Engineer: The surface our nanobody covers is a helical patch on a bacterial alanine--tRNA ligase-related protein, where small nonpolar side chains lie among charged ones.

The target sequence is: NTGMGLERMVSVIQNVPTNFDTDLFVPIIKATESISGETYGKDNVKDTAFKVIADHIRTVAFAVSDGALPSNEGRGYVLRRLLRRAVRYAKTINIHRPFMFDLVPVVAEIMADFYPEVKEKADFIAKVIKTEEERF

The starting nanobody is: DVQLQASGGGSVQAGGSLRLSCVASQNPGYVIVQGWYRQVPGSQRERVALIVGSYTLYAGSVEGRFTISRDNAKNSIYLQMNNLKPEDSAVYYCRAYYRRFYWGQGTQVTVSS

Co-folded model of the target and the binder:
């Protein structure tokens, strides 16, 4: 059984060494700066958005790679809420279009050495996320 | 449909330099992540260098010797490889994400002692 609940996915991510989280955090932040035109590190409200987006795209990418799909119930609903929360915060950094799917290739490339499944499924994960973002 | 064309490989003695180029067949628009990989026979492709927005990342084995760069006006990325070593011999591939991932065909780099 390759399926894992979102709670277990969060637990797996929480056990990743701090240096790995930092290495993944910076590239996602830099990609989000590029998408938004905003700069991380200058404003607490905007910095919170960058952090929420980085955290949630990692969790969502892992969950989708593990077989979870957005839905109205259970794990799928939690996944949907995480995406909606990230999109809501993104408005504070002036992003008003679907964008989370564009962060998937960044996550995939940085994490490939440790989690090759995310890289292998990156196109699928991005499509799932894009489809869900377009419904918001 | 985007095609990536890699070039610039060749043979060089240790300590030499080469510059690889990768040109997209069409203007792909903004590309959030792109870079270079390499592969020796019998091994998986390994990441050499990436560009993510304005951020660059290098494999430890090439840091300080290789420089990745991008020219958006020419739809191109480059890999400047200095102080080449025999262990840098590989087929080098460019890779980019534009709505999906694309690979270029490889270009052979051979570094002799």
């Amino acid at each position: 059984n390759t399926g894992m609940g979102l709670e277990r996915m969060v637990s797996v991510i929480q056990n990743v060494p701090t240096n790995f989280d930092t290495d993944l955090f910076v590239p996602i932040i830099k990609a989000t700066e590029s998408i938004s035109g905003e700069t991380y590190g200058k404003d607490n409200v905007k910095d919170t958005a960058f952090k929420v987006i980085a955290d949630h795209i990692r969790t969502v990418a892992f969950a989708v790679s593990d077989g979870a799909l957005p839905s109205n119930e259970g794990r799928g609903y939690v996944l949907r809420r995480l995406l909606r929360r990230a999109v809501r915060y993104a408005k504070t950094i002036n992003i008003h279009r679907p964008f989370m799917f564009d962060l998937v290739p960044v996550v995939a490339e940085i994490m490939a050495d440790f989690y090759p499944e995310v890289k292998e499924k990156a196109d699928f994960i991005a499509k799932v996320i894009k489809t869900e973002e377009e419904r918001f | 449909d985007v095609q990536l064309q890699a070039s610039g490989g060749g043979s060089v003695q240790a300590g030499g330099s080469l510059r690889l180029s990768c040109v997209a067949s069409q203007n792909p628009g903004y590309v959030i992540v792109q870079g270079w990989y390499r592969q020796v026979p019998g091994s998986q492709r390994e990441r050499v260098a990436l560009i993510v927005g304005s951020y660059t990342l290098y494999a430890g084995s090439v840091e300080g010797r290789f420089t990745i760069s991008r020219d958006n006006a020419k739809n191109s990325i480059y890999l400047q490889m200095n102080n080449l070593k025999p262990e840098d011999s590989a087929v080098y591939y460019c890779r980019a994400y534009y709505r999906r991932f694309y690979w270029g065909q490889g270009t052979q780099v051979t570094v002799s002692s």

Analyst: Every structure and binding change here is a computed prediction, not an observation. Numbering runs sequentially along each chain, without an antibody scheme. Each design is compared with the template, meaning the best design so far.

Engineer: Binder Tyr55, in CDR2, rests against target Val26, Pro27 and Lys30. If you tried Y55P, what would you anticipate for binding?

Analyst: A large predicted decline. The binder no longer has a reliable placement, so there are no new contacts to read. Proline removes the aromatic ring and constrains the backbone, and either could matter.

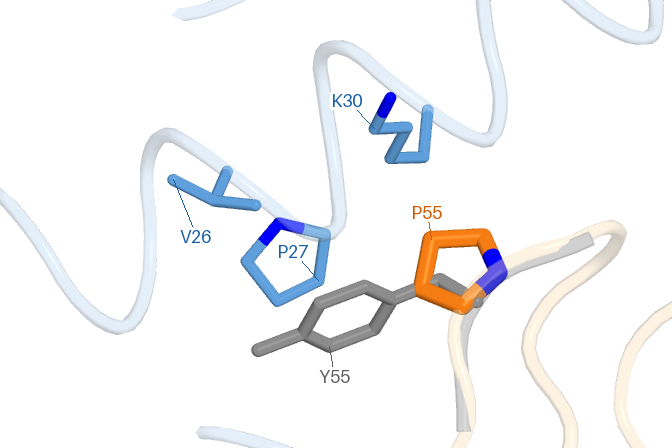
Y55P is laid onto the template's pose near target Val26, Pro27 and Lys30, with the old side chain gray, the new one orange and target residues blue. These views use one predicted model apiece and draw its polar contacts as dashes; the description keeps to bonds found in a majority of the models.

Engineer: Binder Val33 in CDR1 touches target Pro105 and Glu109, and binder Tyr97 in CDR3 also touches that proline. Would V33R/Y97D make the binder better?

Analyst: Probably not; it looks far worse, with no dependable predicted pose. Putting charges against a nonpolar surface may be costly, though neither swap is isolated.

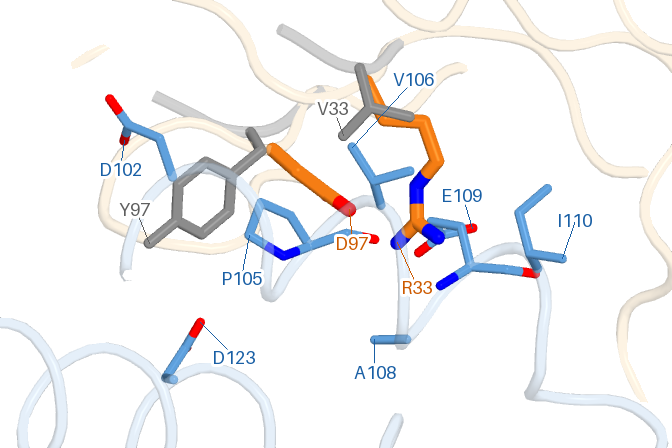
V33R/Y97D is laid onto the template's pose near target Asp102, Pro105, Val106 and Glu109.

Engineer: In CDR2, binder Val52 meets target Ala31 and Val106, while binder Tyr55 covers the area around target Pro27. Does V52T/Y55N improve binding, or is it a liability?

Analyst: It's predicted to be a serious liability, leaving the placement uncertain. Both swaps make a packing side chain more polar, which probably suits this surface poorly.

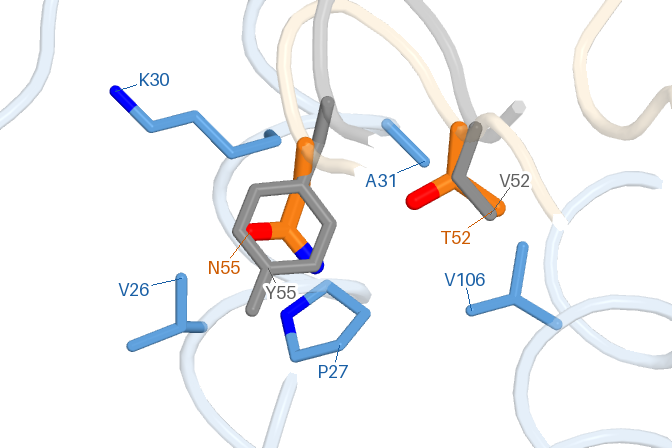
V52T/Y55N is shown with target Val26, Pro27, Lys30, Ala31 and Val106.

Engineer: Binder Ile32, in CDR1, leans on target Ile35. What happens to binding with I32H?

Analyst: Predicted binding decreases. His32 finds no lasting partner, although binder Tyr30, Val31 and Val33 pick up target Arg97, Ile35 and Val106, respectively. A polar ring seems a poor substitute where isoleucine meets isoleucine.

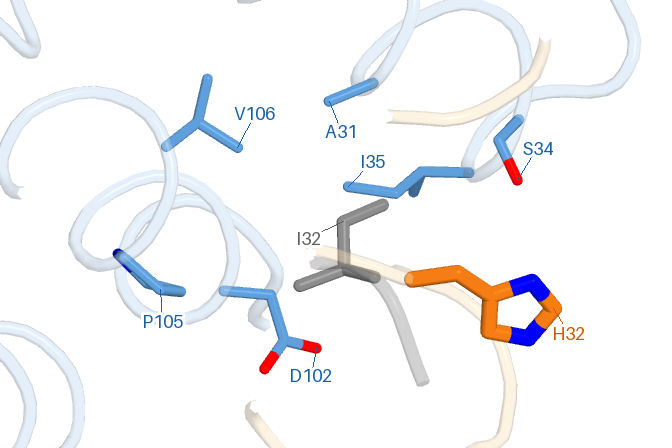
I32H is shown with target Ala31, Ser34, Ile35 and Asp102.

Engineer: In CDR3, binder Arg95 forms a salt bridge with target Glu109, and binder Tyr97 lies on target Pro105. Does R95K/Y97V reduce affinity?

Analyst: Yes, it reduces the computed affinity. Both contacts survive, but Lys95 sits near the like charge of target Lys119. Binder Ile32 and Phe101 also lose packing, and binder Tyr37 loses its hydrogen bond to Lys119. A looser fit overall may be responsible.

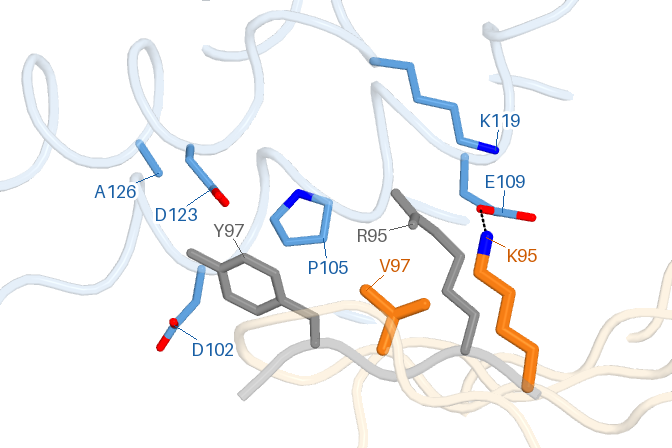
R95K/Y97V is shown with target Pro105, Glu109 and Lys119.

Engineer: Binder Leu50, in CDR2, presses against target Glu109, the partner of binder Arg95. Is L50P/R95S an upgrade or a downgrade?

Analyst: A predicted downgrade. Pro50 only grazes Glu109, and Ser95 has no stable contact. Binder Tyr37 gains packing against that glutamate but loses its bond to target Lys119. The missing salt bridge is a plausible cost, as is backbone strain from proline.

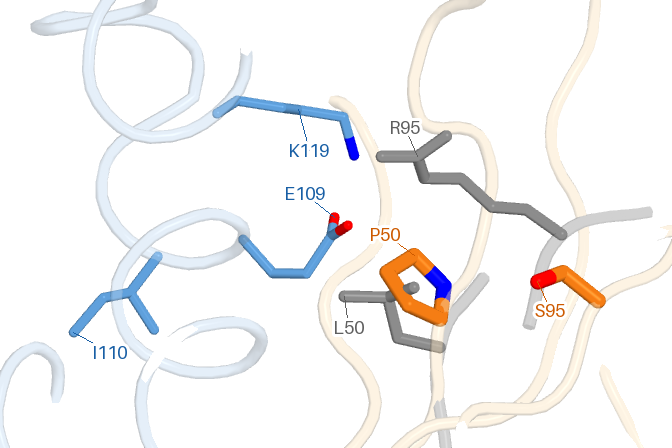
L50P/R95S is shown with target Glu109, Ile110 and Lys119.

Engineer: With binder Leu50 against target Glu109 and binder Tyr97 against target Pro105, what would you expect from L50F/Y97F?

Analyst: A decline in modelled binding. Phe50 contacts target Ile110 instead, while Phe97 stays on Pro105. The added bulk or the lost hydroxyl could matter, but these contacts don't clearly explain the result.

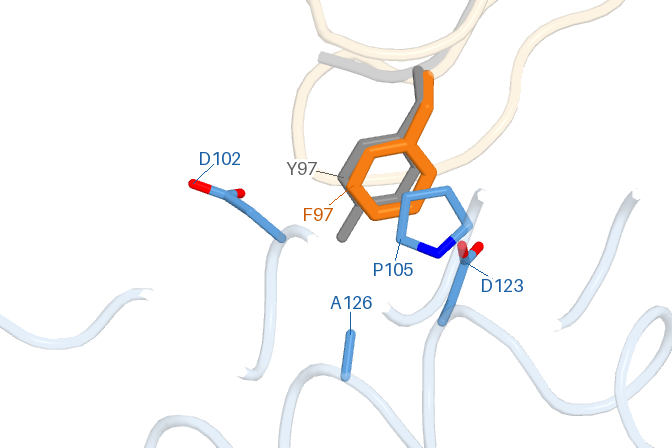
Y97F is shown with target Asp102, Pro105, Asp123 and Ala126.

Engineer: In CDR2, binder Ser54 has no regular partner, and Leu57 just brushes target Ile110. Would S54D/L57E make the binder better?

Analyst: Probably, yes; predicted binding improves, and this becomes the template. Asp54 lies against target Lys30 and forms a salt bridge with it, while Glu57 remains marginal. Binder Val52 also reaches Lys30, although binder Tyr37 and Arg47 lose their links to target Lys119 and Asp113. The new charge pair is a likely explanation, but the swaps aren't separated.

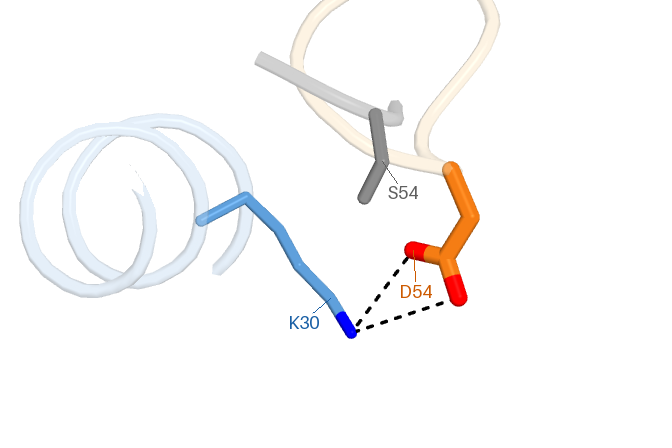
S54D is shown with target Lys30.

Engineer: In this template, binder Tyr30 in CDR1 touches target Ile35, and binder Arg95 pairs with target Glu109, near Lys119. Does Y30W/R95Y help, or is it a liability?

Analyst: It's a predicted liability. Trp30 keeps Ile35 and adds target Asp102, while Tyr95 packs against Glu109 and hydrogen-bonds to it. A neutral partner may not replace the salt bridge, or tryptophan may be too bulky.

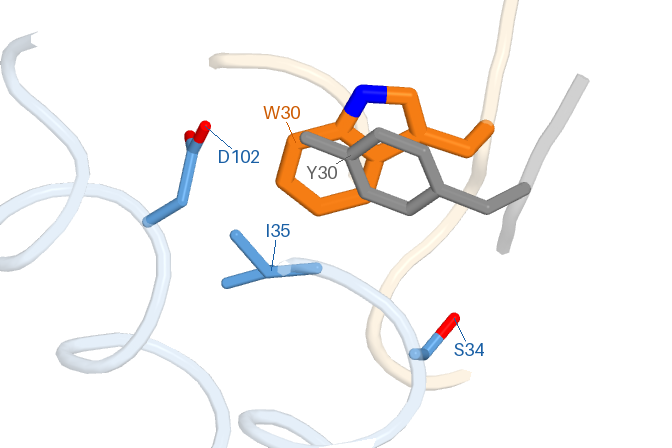
Y30W is shown with target Ser34, Ile35 and Asp102.

Engineer: Binder Val52 now contacts target Pro27, Lys30 and Ala31. Binder Tyr97 lies against target Pro105 and Asp102, hydrogen-bonding to the latter. What happens with V52N/Y97D?

Analyst: Expected binding decreases sharply, and no trustworthy pose emerges. Asparagine brings polarity to a packing site, and aspartate could repel Asp102; either might be disruptive.

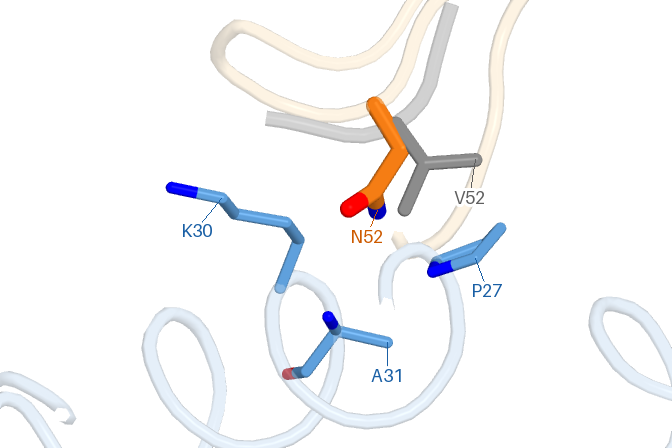
V52N is laid onto the template's pose near target Pro27, Lys30 and Ala31.

Engineer: Binder Val33 now only skims target Pro105 and Val106, while binder Tyr97 has that bond to Asp102. Does V33I/Y97F reduce affinity?

Analyst: Yes, predicted affinity falls. Ile33 settles against target Val106 and Glu109, but Phe97 retains only Pro105. Phenylalanine lacks the hydroxyl for the Asp102 bond, a loss that may outweigh the added packing.

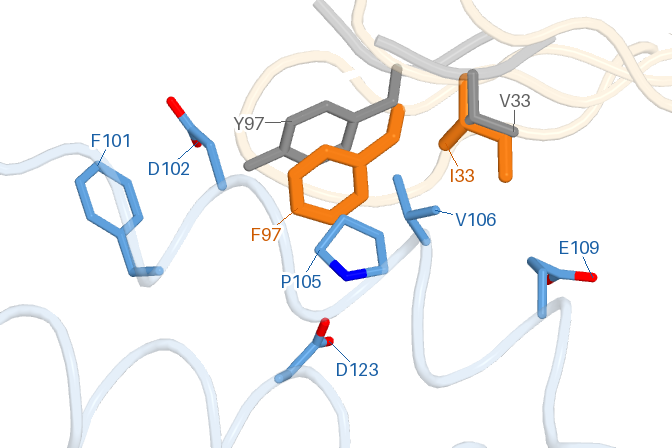
V33I/Y97F is shown with target Asp102, Pro105, Val106 and Glu109.

Engineer: Binder Tyr30 sits on target Ile35, and binder Tyr55 on target Val26 and Pro27. Is Y30L/Y55E an upgrade or a downgrade?

Analyst: A large predicted downgrade, without a convincing bound arrangement. Replacing a ring with a charge over nonpolar residues looks unfavorable, though leucine's share is unknown.

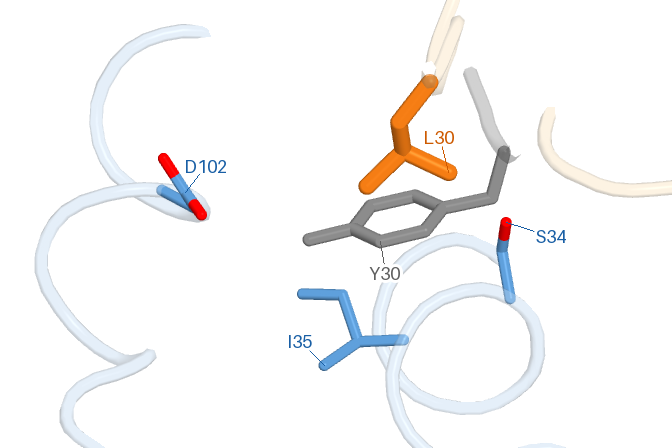
Y30L is shown with target Ser34, Ile35 and Asp102.

Engineer: If binder Tyr30, still on target Ile35, changes alone through Y30V, what would you anticipate?

Analyst: An improvement in computed binding, so the swap joins the template. Val30 rests on target Ser34, and binder Val33 gains firmer contact with target Val106. A compact side chain may let CDR1 settle more comfortably.

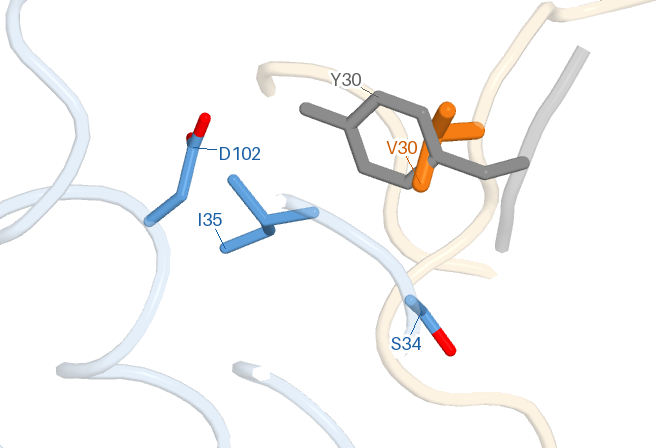
Y30V is shown with target Ser34, Ile35 and Asp102.

Engineer: Binder Val33 has that Val106 contact, and binder Val52 meets target Pro27, Lys30 and Ala31. Would V33L/V52I make the binder better?

Analyst: Probably, yes. It's predicted to bind better, and both swaps carry forward. Leu33 spans target Pro105, Val106 and Glu109, and Ile52 adds Val106 to valine's partners, though binder Leu50 comes off Glu109. Together, the slightly larger side chains appear to fill spare room while staying nonpolar.

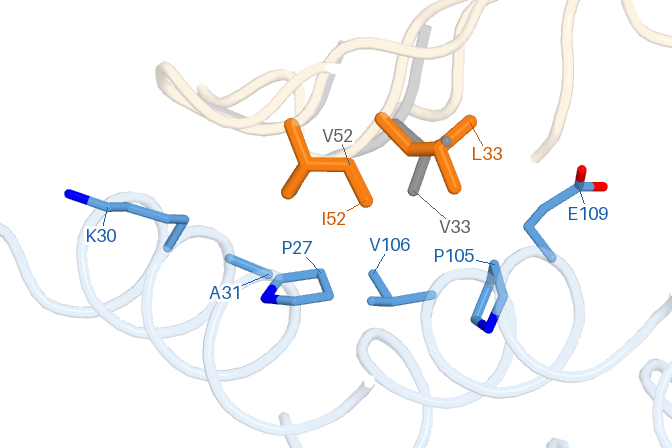
V33L/V52I is shown with target Pro27, Lys30, Ala31, Pro105, Val106 and Glu109.

Engineer: Binder Ile32 touches target Ile35 and Asp102, and binder Leu33 covers target Pro105, Val106 and Glu109. Does I32Y/L33F improve binding, or is it a liability?

Analyst: It's a major liability in the prediction. Yet Tyr32 contacts target Ala31, Ser34, Ile35 and Val106 and hydrogen-bonds to the Asp102 backbone, while Phe33 keeps leucine's partners. The contacts don't explain the drop; perhaps adjacent rings crowd the interface.

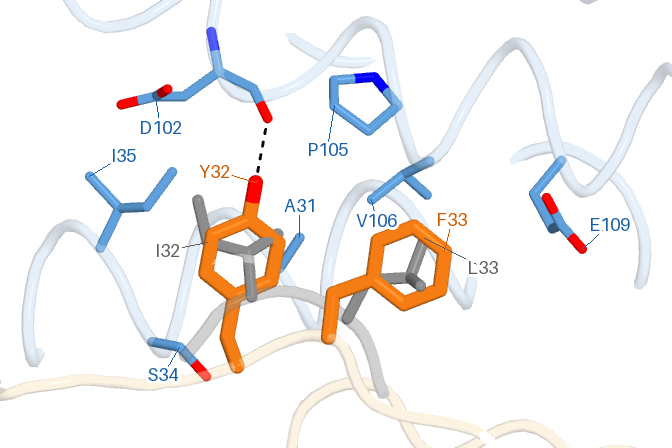
I32Y/L33F is shown with target Ser34, Ile35, Asp102, Pro105 and Val106.

Engineer: Binder Tyr55 now lies against target Pro27 and Ile110. What happens if Y55P goes into this template?

Analyst: Modelled binding decreases. Pro55 makes no persistent contact, binder Ile52 and Asp54 lose their packing against target Lys30, and binder Leu33 loses target Val106. This suggests that the tyrosine, or the loop shape it allows, helps seat other residues.

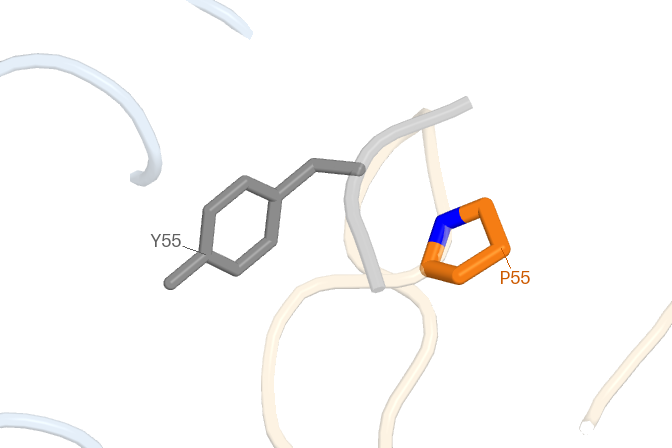
Y55P is shown with the old binder laid onto the new pose and no target residue close enough to draw.

Engineer: Binder Val31 in CDR1 hardly reaches target Ser34, and binder Arg99 in CDR3 grazes target Asp102. Does V31Y/R99M reduce affinity?

Analyst: No, predicted affinity stays about the same, and the template is unchanged. Tyr31 has no settled contact and Met99 still only grazes Asp102, while binder Tyr55 picks up target Lys30. Both swapped positions seem peripheral.

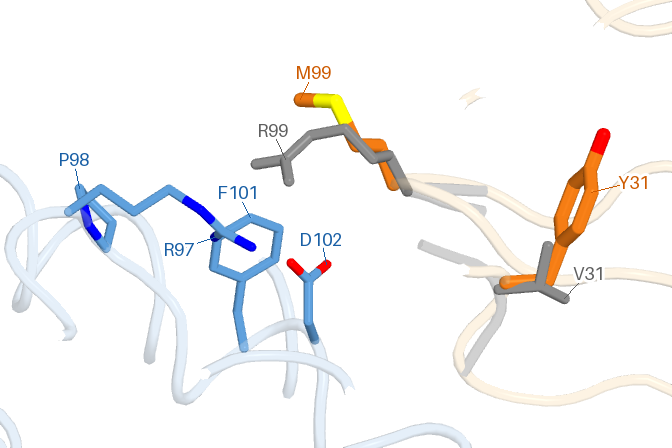
V31Y/R99M is shown with target Arg97, Pro98, Phe101 and Asp102.

Engineer: Binder Tyr55 covers target Pro27 and Ile110, and binder Tyr97 engages target Asp102 and Pro105. Is Y55R/Y97Q an upgrade or a downgrade?

Analyst: A steep predicted downgrade, with a different pose. Binder Arg55 pairs with target Asp102 and touches target Phe101, close to the like charge of target Arg97. Binder Gln97 hydrogen-bonds to the backbone of target Pro27 and Ala31. Losing both rings probably removes the packing that orients the nanobody.

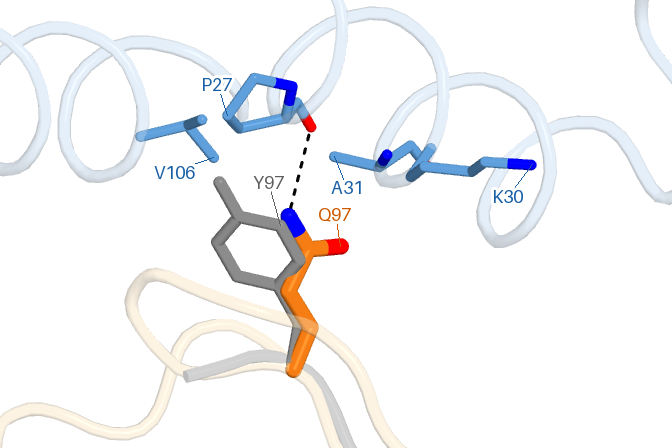
Y97Q is shown with the old binder laid onto the new pose, near target Pro27, Lys30, Ala31 and Val106.

Engineer: Which design comes out best overall?

Analyst: The one carrying Y30V/V33L/V52I/S54D/L57E. It is predicted to bind far better than the start, with a confidently modelled interface.

Its sequence is: DVQLQASGGGSVQAGGSLRLSCVASQNPGVVILQGWYRQVPGSQRERVALIIGDYTEYAGSVEGRFTISRDNAKNSIYLQMNNLKPEDSAVYYCRAYYRRFYWGQGTQVTVSS

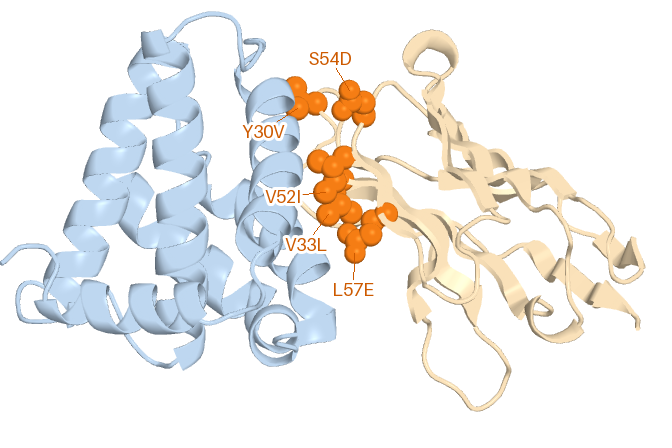
The whole final complex is shown with the target pale blue, the binder pale orange and the side chains that differ from the start as orange spheres.

Engineer: So what does this target want from a binder?

Analyst: The predictions favor medium-sized aliphatic side chains at the center: binder Ile32 against target Ile35, binder Leu33 over target Pro105 and Val106, and binder Ile52 across target Pro27, Ala31 and Val106. At binder position 30, valine does better than tyrosine. They favor keeping binder Tyr55 on target Pro27, and binder Tyr97 with its ring on target Pro105 and its hydroxyl available to Asp102.

They also favor complementary partners for the target's charges. Target Lys30 pairs with binder Asp54, which arrives together with Glu57, and target Glu109 is held by binder Arg95 and the framework residues Tyr37 and Arg47.

They disfavor proline at binder position 55 and histidine at 32. With less certainty, because those swaps come in pairs, they also argue against polar or charged replacements at 33, 52, 55 and 97, replacing Arg95, and aromatic rings at both 32 and 33.